Scientist: Which surface of the target does this nanobody cover? The target is an Anopheles AAA+ ATPase domain-containing protein, possibly just one domain of it.

The target sequence is: MSLILVTGMPGVGKTTIMRKVSVELRKQNVSVAGFYTEEVRDPQSGDRIGFDVVTFDGQRAPLARTTANHSTNPTVGRYSVWLSEFERLALPALDARNAPENGVLLLDEIGRMELKSRSFQERMKTIVKEVDAGKLRFVATVPLKSAGIDVIERLKRIKGCQTFHVKPSNRDDMYGDVKDAVMRLISS

The starting nanobody is: EVQLLESGGGEVQPGGSLRLSCAASGFTFSSYPMHWYRQAPGKQREWVSTIFVTGRTYYASSVKGRFTISRDNAKNTLYLQMSSLRAEDTAVYYCAKPEPGKRPFYISYYWGQGTLVTVKP

The predicted pose of the binder on its target:
């Protein structure tokens, strides 16, 4: 087993689970690569103005903002995706050649904003192949509404893919279930 | 004191090629990842490419397959080989060295003066 997916509605706790998993992996001296996403809020108004990507080695860059930094930025809802800032951080973070052997690649999220990047899409094709070959330990979050997203459908078809659906009714226990699956993943 | 001096910019026809150089001094060049950025008129500066100390290279989607970043540690020089140039590549190109910022998780950069690349129709 080399693949775990965590899905659920926005705001249900997927990022919190991924960050807790990263802390547990590090306590076990397992190398962690990849990134998670965080909301960015205006400190005065409290309004959500975008998202950042944060690598597990501590670097941060914008993923999306309500304002564009280039005229060619694609959009998702009211957010402009800051492609080059995202790509600068995400592409090295998702390159398995940069991770020590026996590490785990954690990715929060394979989502519509990230998929606006053609380079991210190409990286994901490589990740799918490496996971399918048993060469990469991969844990990712995916949107609940992910039907028709090719890379996510391909991941779900890999033998041994475990998918965990986080809901308000189960989220207090779900971290434990995901953690146990991740510990089995690094033991194999 | 960190100094970064870009050169090699100029005018070129669409489909043409240029090689940019960045002469670095005031730090141990081989110990740092190095970046190229560019800024088109009236736009914000955007990341173009990175080369890490391992030699691994990464490119923005807009330039991947057309641009090649490289470095020569013996000469303290960063390069950007640009080919298949397009009108949208017209910009001032900057060499950048990372430095830790004042806030956690943010990196500030030392910047060169820039070199202008103009792709004429």
């Amino acid at each position: 087993m080399s693949l775990i997916l965590v899905t659920g509605m926005p705001g249900v706790g997927k990022t919190t689970i991924m960050r807790k998993v990263s802390v547990e992996l590090r306590k076990q001296n397992v190398s962690v690569a990849g990134f998670y996403t965080e909301e960015v809020r205006d400190p005065q108004s409290g309004d959500r103005i975008g998202f950042d990507v944060v690598t597990f080695d501590g670097q941060r860059a914008p993923l999306a903002r309500t304002t564009a930094n280039h005229s060619t930025n694609p959009t998702v809802g009211r957010y402009s995706v800051w492609l080059s800032e995202f790509e600068r951080l995400a592409l090295p973070a998702l390159d398995a050649r940069n991770a020590p052997e026996n590490g785990v690649l954690l990715l929060d999220e394979i989502g519509r904003m990230e998929l606006k990047s053609r380079s991210f899409q190409e990286r994901m094709k490589t990740i799918v192949k490496e996971v399918d070959a048993g060469k990469l330990r991969f844990v990712a979050t995916v949107p609940l509404k992910s039907a028709g997203i090719d890379v996510i459908e391909r991941l779900k078809r890999i033998k041994g893919c475990q998918t965990f659906h986080v809901k308000p009714s189960n989220r207090d226990d779900m971290y434990g279930d995901v953690k146990d699956a991740v510990m089995r993943l690094i033991s194999s | 004191e960190v100094q970064l001096l870009e050169s090699g910019g100029g005018e070129v026809q669409p489909g043409g090629s240029l090689r940019l150089s960045c002469a670095a001094s005031g730090f141990t060049f081989s110990s740092y990842p190095m970046h190229w950025y560019r800024q088109a008129p009236g736009k914000q500066r955007e990341w173009v490419s990175t080369i890490f100390v391992t030699g691994r290279t990464y490119y923005a989607s807009s330039v991947k397959g057309r641009f090649t970043i490289s470095r020569d540690n013996a000469k303290n020089t960063l390069y950007l080989q640009m080919s298949s140039l397009r009108a949208e590549d017209t910009a001032v190109y900057y060499c950048a060295k990372p430095e830790p910022g004042k806030r956690p998780f943010y990196i500030s950069y030392y910047w060169g003066q820039g070199t202008l690349v103009t792709v004429k129709p």

Colleague: It covers a helical face and the neighbouring strands and loops, where charged side chains surround some nonpolar ones. All structures and binding outcomes here are computed predictions, not measurements. Numbering runs sequentially along each chain, without an antibody scheme.

Scientist: What does P104S do, in the binder's CDR3 loop?

Colleague: The proline has no lasting contact with the target. With serine, computed binding goes up sharply, and this candidate becomes the current lead. Serine makes no lasting contact either, but nearby binder Y106 now rests against target D52 and A61 and hydrogen bonds to R65. Removing the rigid proline may let the loop seat that tyrosine better.

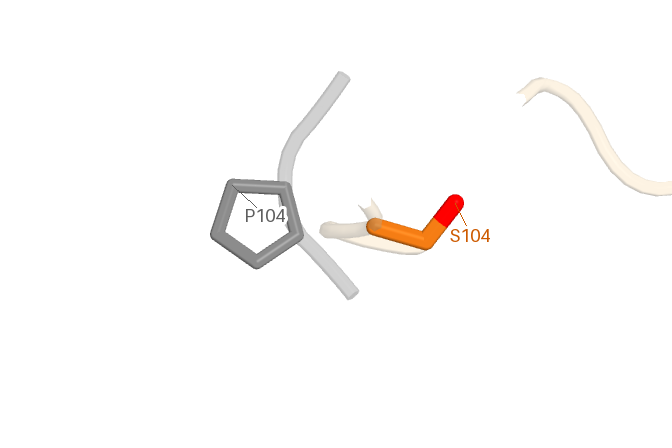
P104S, with the old side chain gray and the new one orange; target residues, blue in these close-ups, are too distant to appear here. Each close-up shows one of several predicted models, with close polar atoms joined by dashes; the text counts only contacts that most of the models share.

Scientist: And Y58L, in CDR2?

Colleague: The tyrosine lies against target L91, P92 and D95 and hydrogen bonds to D95 and N98. Computed binding drops steeply with leucine. No reliable pose emerges, so I can only infer that leucine lacks the reach and polar tip this site needs.

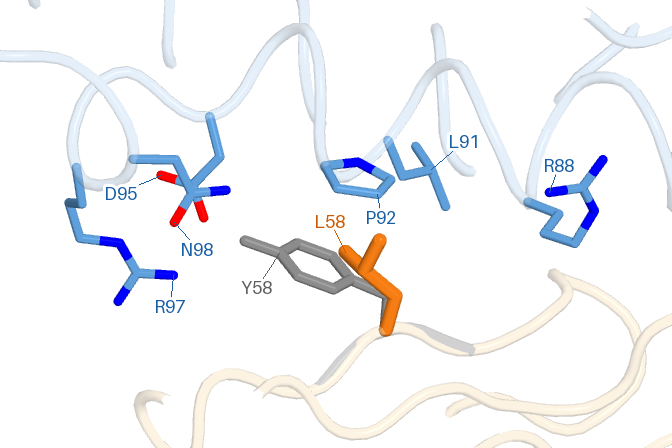
Y58L, overlaid on the earlier pose, near target L91, P92, D95 and N98.

Scientist: How about Y58K?

Colleague: It replaces the same ring and its bonds to target D95 and N98. Computed binding again goes far down, with no trustworthy pose. Lysine could in principle pair with D95, but a flexible chain is probably a poor substitute for a flat ring over L91 and P92.

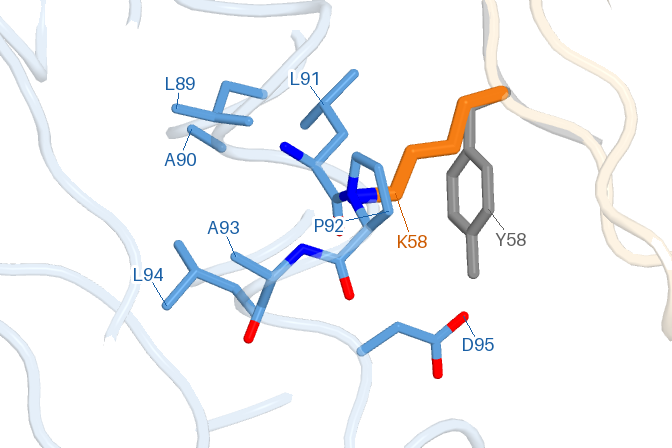
Y58K, overlaid on the earlier pose, near target L91, P92 and D95.

Scientist: What happens with Y58F?

Colleague: This removes only the hydroxyl, the group bonding to target D95 and N98. The result is a large fall in computed binding. The ring still sits against L91, P92 and D95, and binder R56 gains a salt bridge to target D95, but the tyrosine's hydrogen bonds are gone. That suggests the hydroxyl matters greatly, even with the packing preserved.

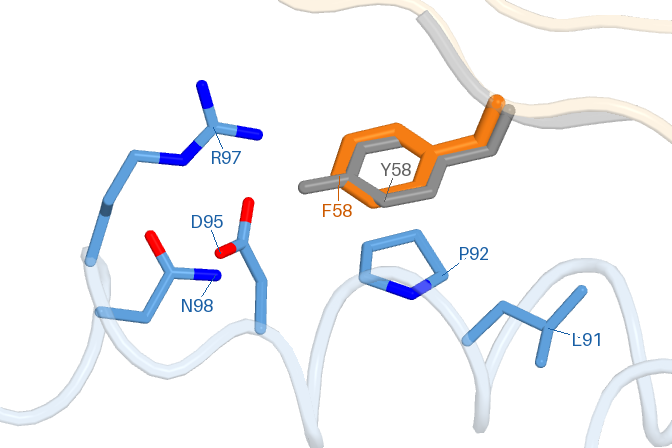
Y58F beside target L91, P92, D95, R97 and N98.

Scientist: And the same mutation in CDR3, Y106F?

Colleague: Binder Y106 hydrogen bonds to target D52 and R65 and nestles against D52, R60, A61 and P62. Computed binding goes down. Phenylalanine only grazes R60, so the hydroxyl probably holds the ring in place as well as bonding.

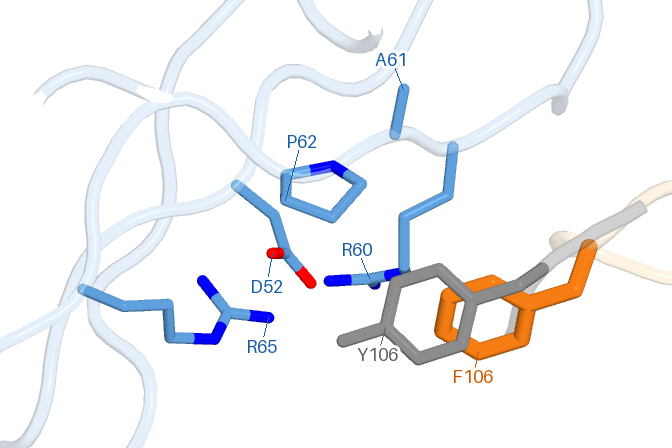
Y106F with target D52, R60, A61, P62 and R65.

Scientist: What about R56S, in CDR2?

Colleague: The arginine lies along target R97, despite their shared positive charge, and hydrogen bonds to the R97 backbone and to N98. Serine sends computed binding far down. It just brushes N98, and binder Q44 loses contact with target N69. Arginine's reach and hydrogen bonds apparently outweigh any repulsion.

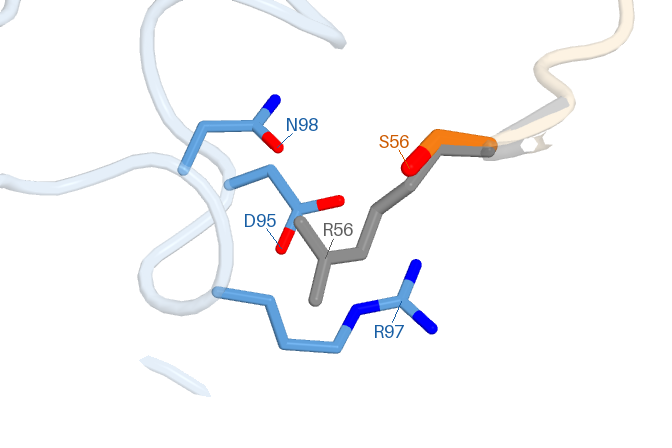
R56S near target D95, R97 and N98.

Scientist: And R56Q?

Colleague: Here a neutral amide replaces the arginine that contacts target R97 and N98. Computed binding falls heavily. The pose is too uncertain to read contacts from, but both replacements suggest that a shorter, uncharged polar group cannot do arginine's job.

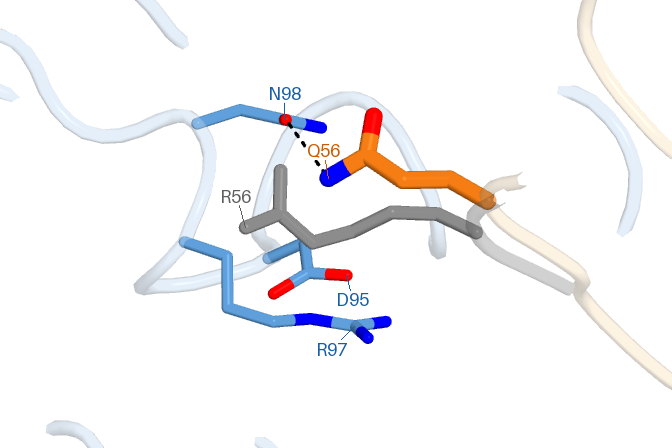
R56Q with target D95, R97 and N98.

Scientist: What does Y58D give?

Colleague: It takes away the tyrosine spanning target L91, P92, D95 and N98. Computed binding goes down a long way, and no dependable pose results. Aspartate is short and would bring negative charge near D95. All the replacements here fit a need for both ring and hydroxyl.

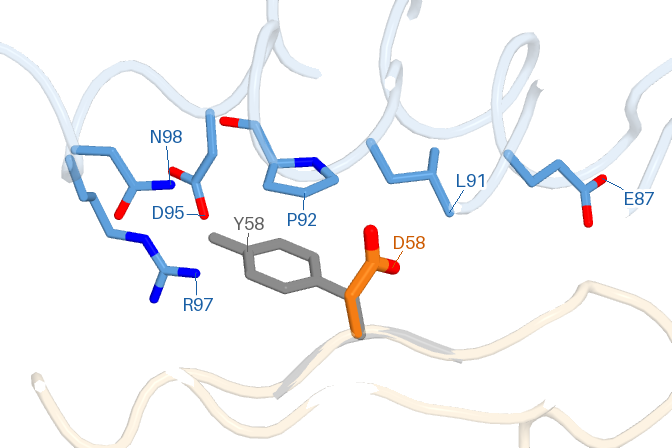
Y58D, overlaid on the earlier pose, near target L91, P92, D95 and N98.

Scientist: How does F105D fare, in CDR3?

Colleague: In the current lead, the phenylalanine leans on target R60. Computed binding rises greatly, so F105D joins P104S in the current lead. The aspartate only skims target G58 and R60, while binder Q44 and I107 lose their packing against target N69 and Q59, respectively. These contacts don't explain the gain, though a negative charge may suit the surroundings of R60 better than a greasy ring.

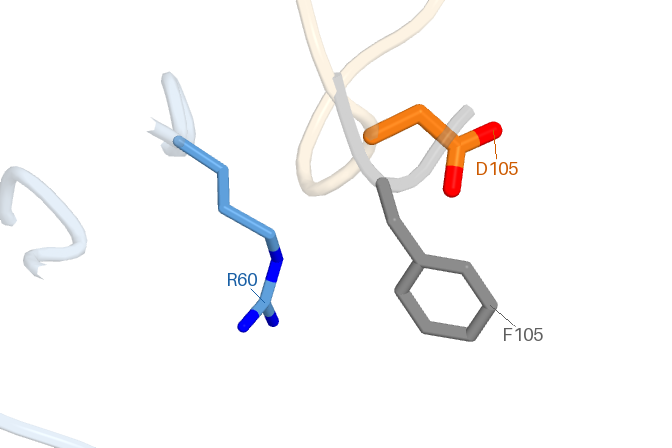
F105D beside target R60.

Scientist: And Y59T, in CDR2?

Colleague: That binder tyrosine has only glancing contact with target L91 and S119. Computed binding stays about level, and the mutation is not kept. Threonine touches the same residues just as lightly, suggesting the ring contributes little.

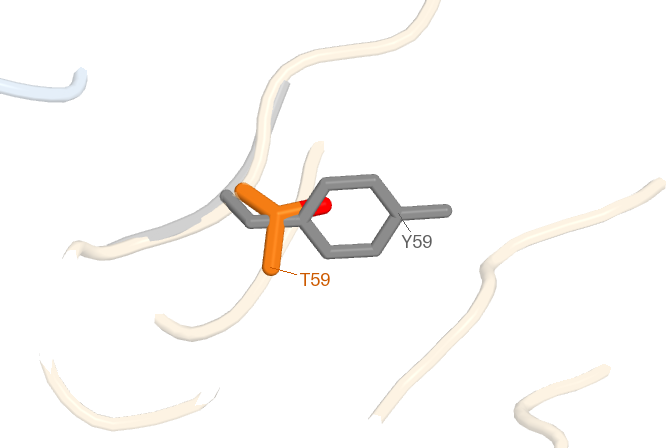
Y59T, with no target residue near enough to draw.

Scientist: What about Y106L?

Colleague: This removes the tyrosine bonded to target D52 and R65 and set against R60, A61 and P62. Down goes computed binding. Leucine finds no stable contact; binder I107 regains target Q59, but binder Y37 loses a hydrogen bond to target E85. As with phenylalanine, a purely nonpolar side chain seems unable to hold this charged site.

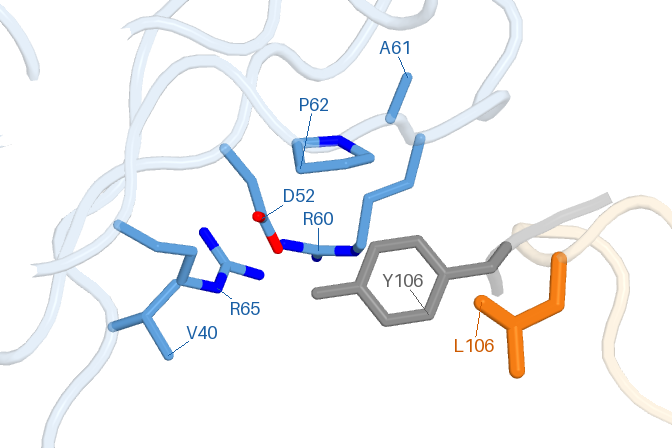
Y106L with target D52, R60, A61, P62 and R65.

Scientist: What happens with Y59W?

Colleague: A larger ring replaces the tyrosine that skims target L91 and S119. There is little change in computed binding, and the current lead stands. Tryptophan grazes only L91, and binder R56 loses its bond to the target R97 backbone. The position seems peripheral enough to accept quite different sizes.

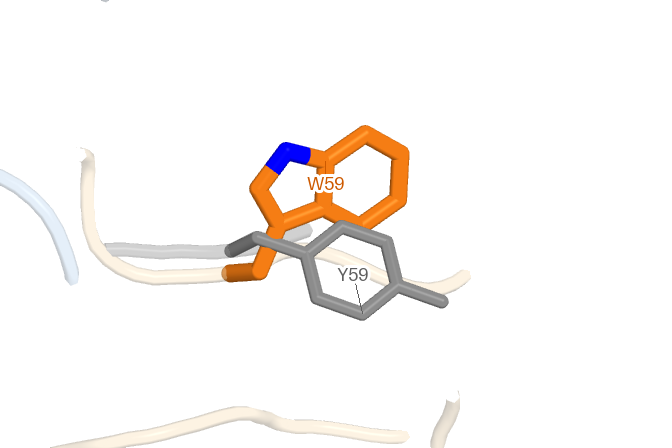
Y59W, with no target residue within drawing range.

Scientist: And I107Y, in CDR3?

Colleague: The isoleucine now lightly touches target R60 and R88. Tyrosine brings computed binding down. It makes no persistent target contact, so perhaps the bulky ring fits poorly there.

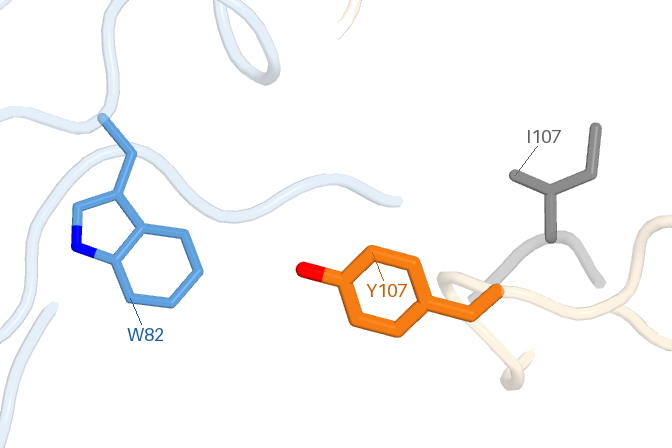
I107Y near target W82, with the old binder overlaid on the new pose.

Scientist: What does R103L do, in the same loop?

Colleague: The arginine just reaches target D57 and G58. Computed binding goes down sharply. Leucine has no lasting contact, the binder shifts, and its Y37 loses the hydrogen bond to target E85. Such faint original contacts hardly explain the size of the loss, though attraction to acidic D57 may help position the loop.

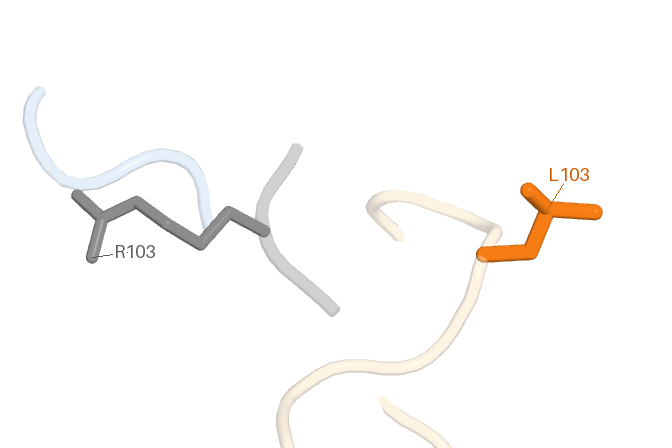
R103L, with the old binder overlaid on the new pose and no target residue close enough to draw.

Scientist: How about I107L?

Colleague: This moves a branch on the side chain that brushes target R60 and R88. Computed binding falls. Leucine makes faint contact with target Q59 and R88, which explains little. Since tyrosine also loses ground, isoleucine's branching near the backbone may help shape the loop.

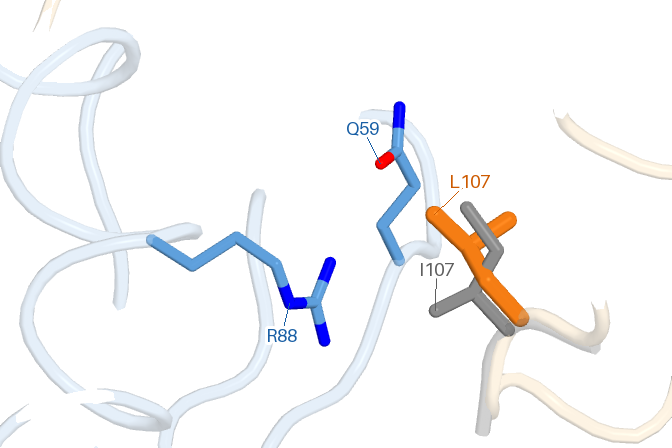
I107L beside target Q59 and R88.

Scientist: And S104N?

Colleague: In the current lead, the serine's backbone hydrogen bonds to the target G58 backbone and to R60. Computed binding goes up with asparagine, and the mutation is kept. Those bonds persist, and N104 adds packing against target V54. Binder R103 now rests on target G58 and bonds to the F56 backbone, though it also sits near positively charged R26. The larger side chain probably settles the loop more closely against the target.

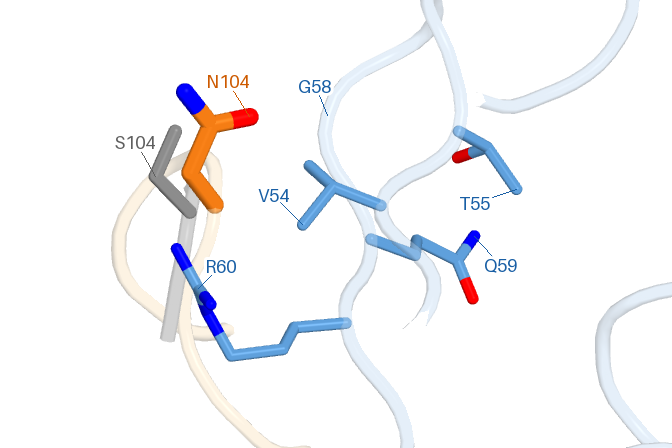
S104N with target V54, T55, G58, Q59 and R60.

Scientist: Which candidate is best overall?

Colleague: The one carrying P104N+F105D relative to the start, with N104 reached by way of serine. Its computed binding is far above the starting design's, and its interface is predicted with confidence.

Its sequence is: EVQLLESGGGEVQPGGSLRLSCAASGFTFSSYPMHWYRQAPGKQREWVSTIFVTGRTYYASSVKGRFTISRDNAKNTLYLQMSSLRAEDTAVYYCAKPEPGKRNDYISYYWGQGTLVTVKP

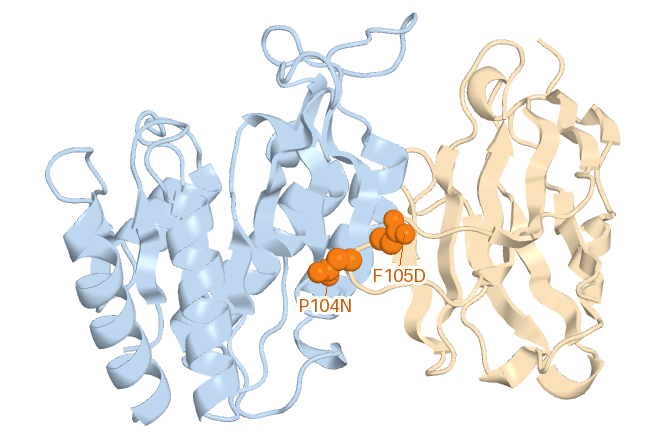
The whole final complex, with the target pale blue, the binder pale orange and the side chains from P104N+F105D as orange spheres.

Scientist: So what does this target want from a binder?

Colleague: The predictions favor tyrosines at binder positions 58 and 106, each combining ring packing with hydrogen bonds: the first to target D95 and N98, the second to target D52 and R65. They also favor arginines at binder positions 56 and 103, which reach the target's backbone despite nearby positive charges. In CDR3 they prefer asparagine at 104, aspartate at 105 and isoleucine at 107.

Binder Y37, W47, S61 and Y109 contact the target helix from S84 to R88, and binder F52 rests on target P92, though no mutation tests their importance. Binder position 59 tolerates both threonine and tryptophan.

For predicted binding, avoid proline at 104, phenylalanine at 105, and leucine or tyrosine at 107. Avoid, too, trading either arginine for a shorter neutral residue or stripping the hydroxyl from Y58 or Y106.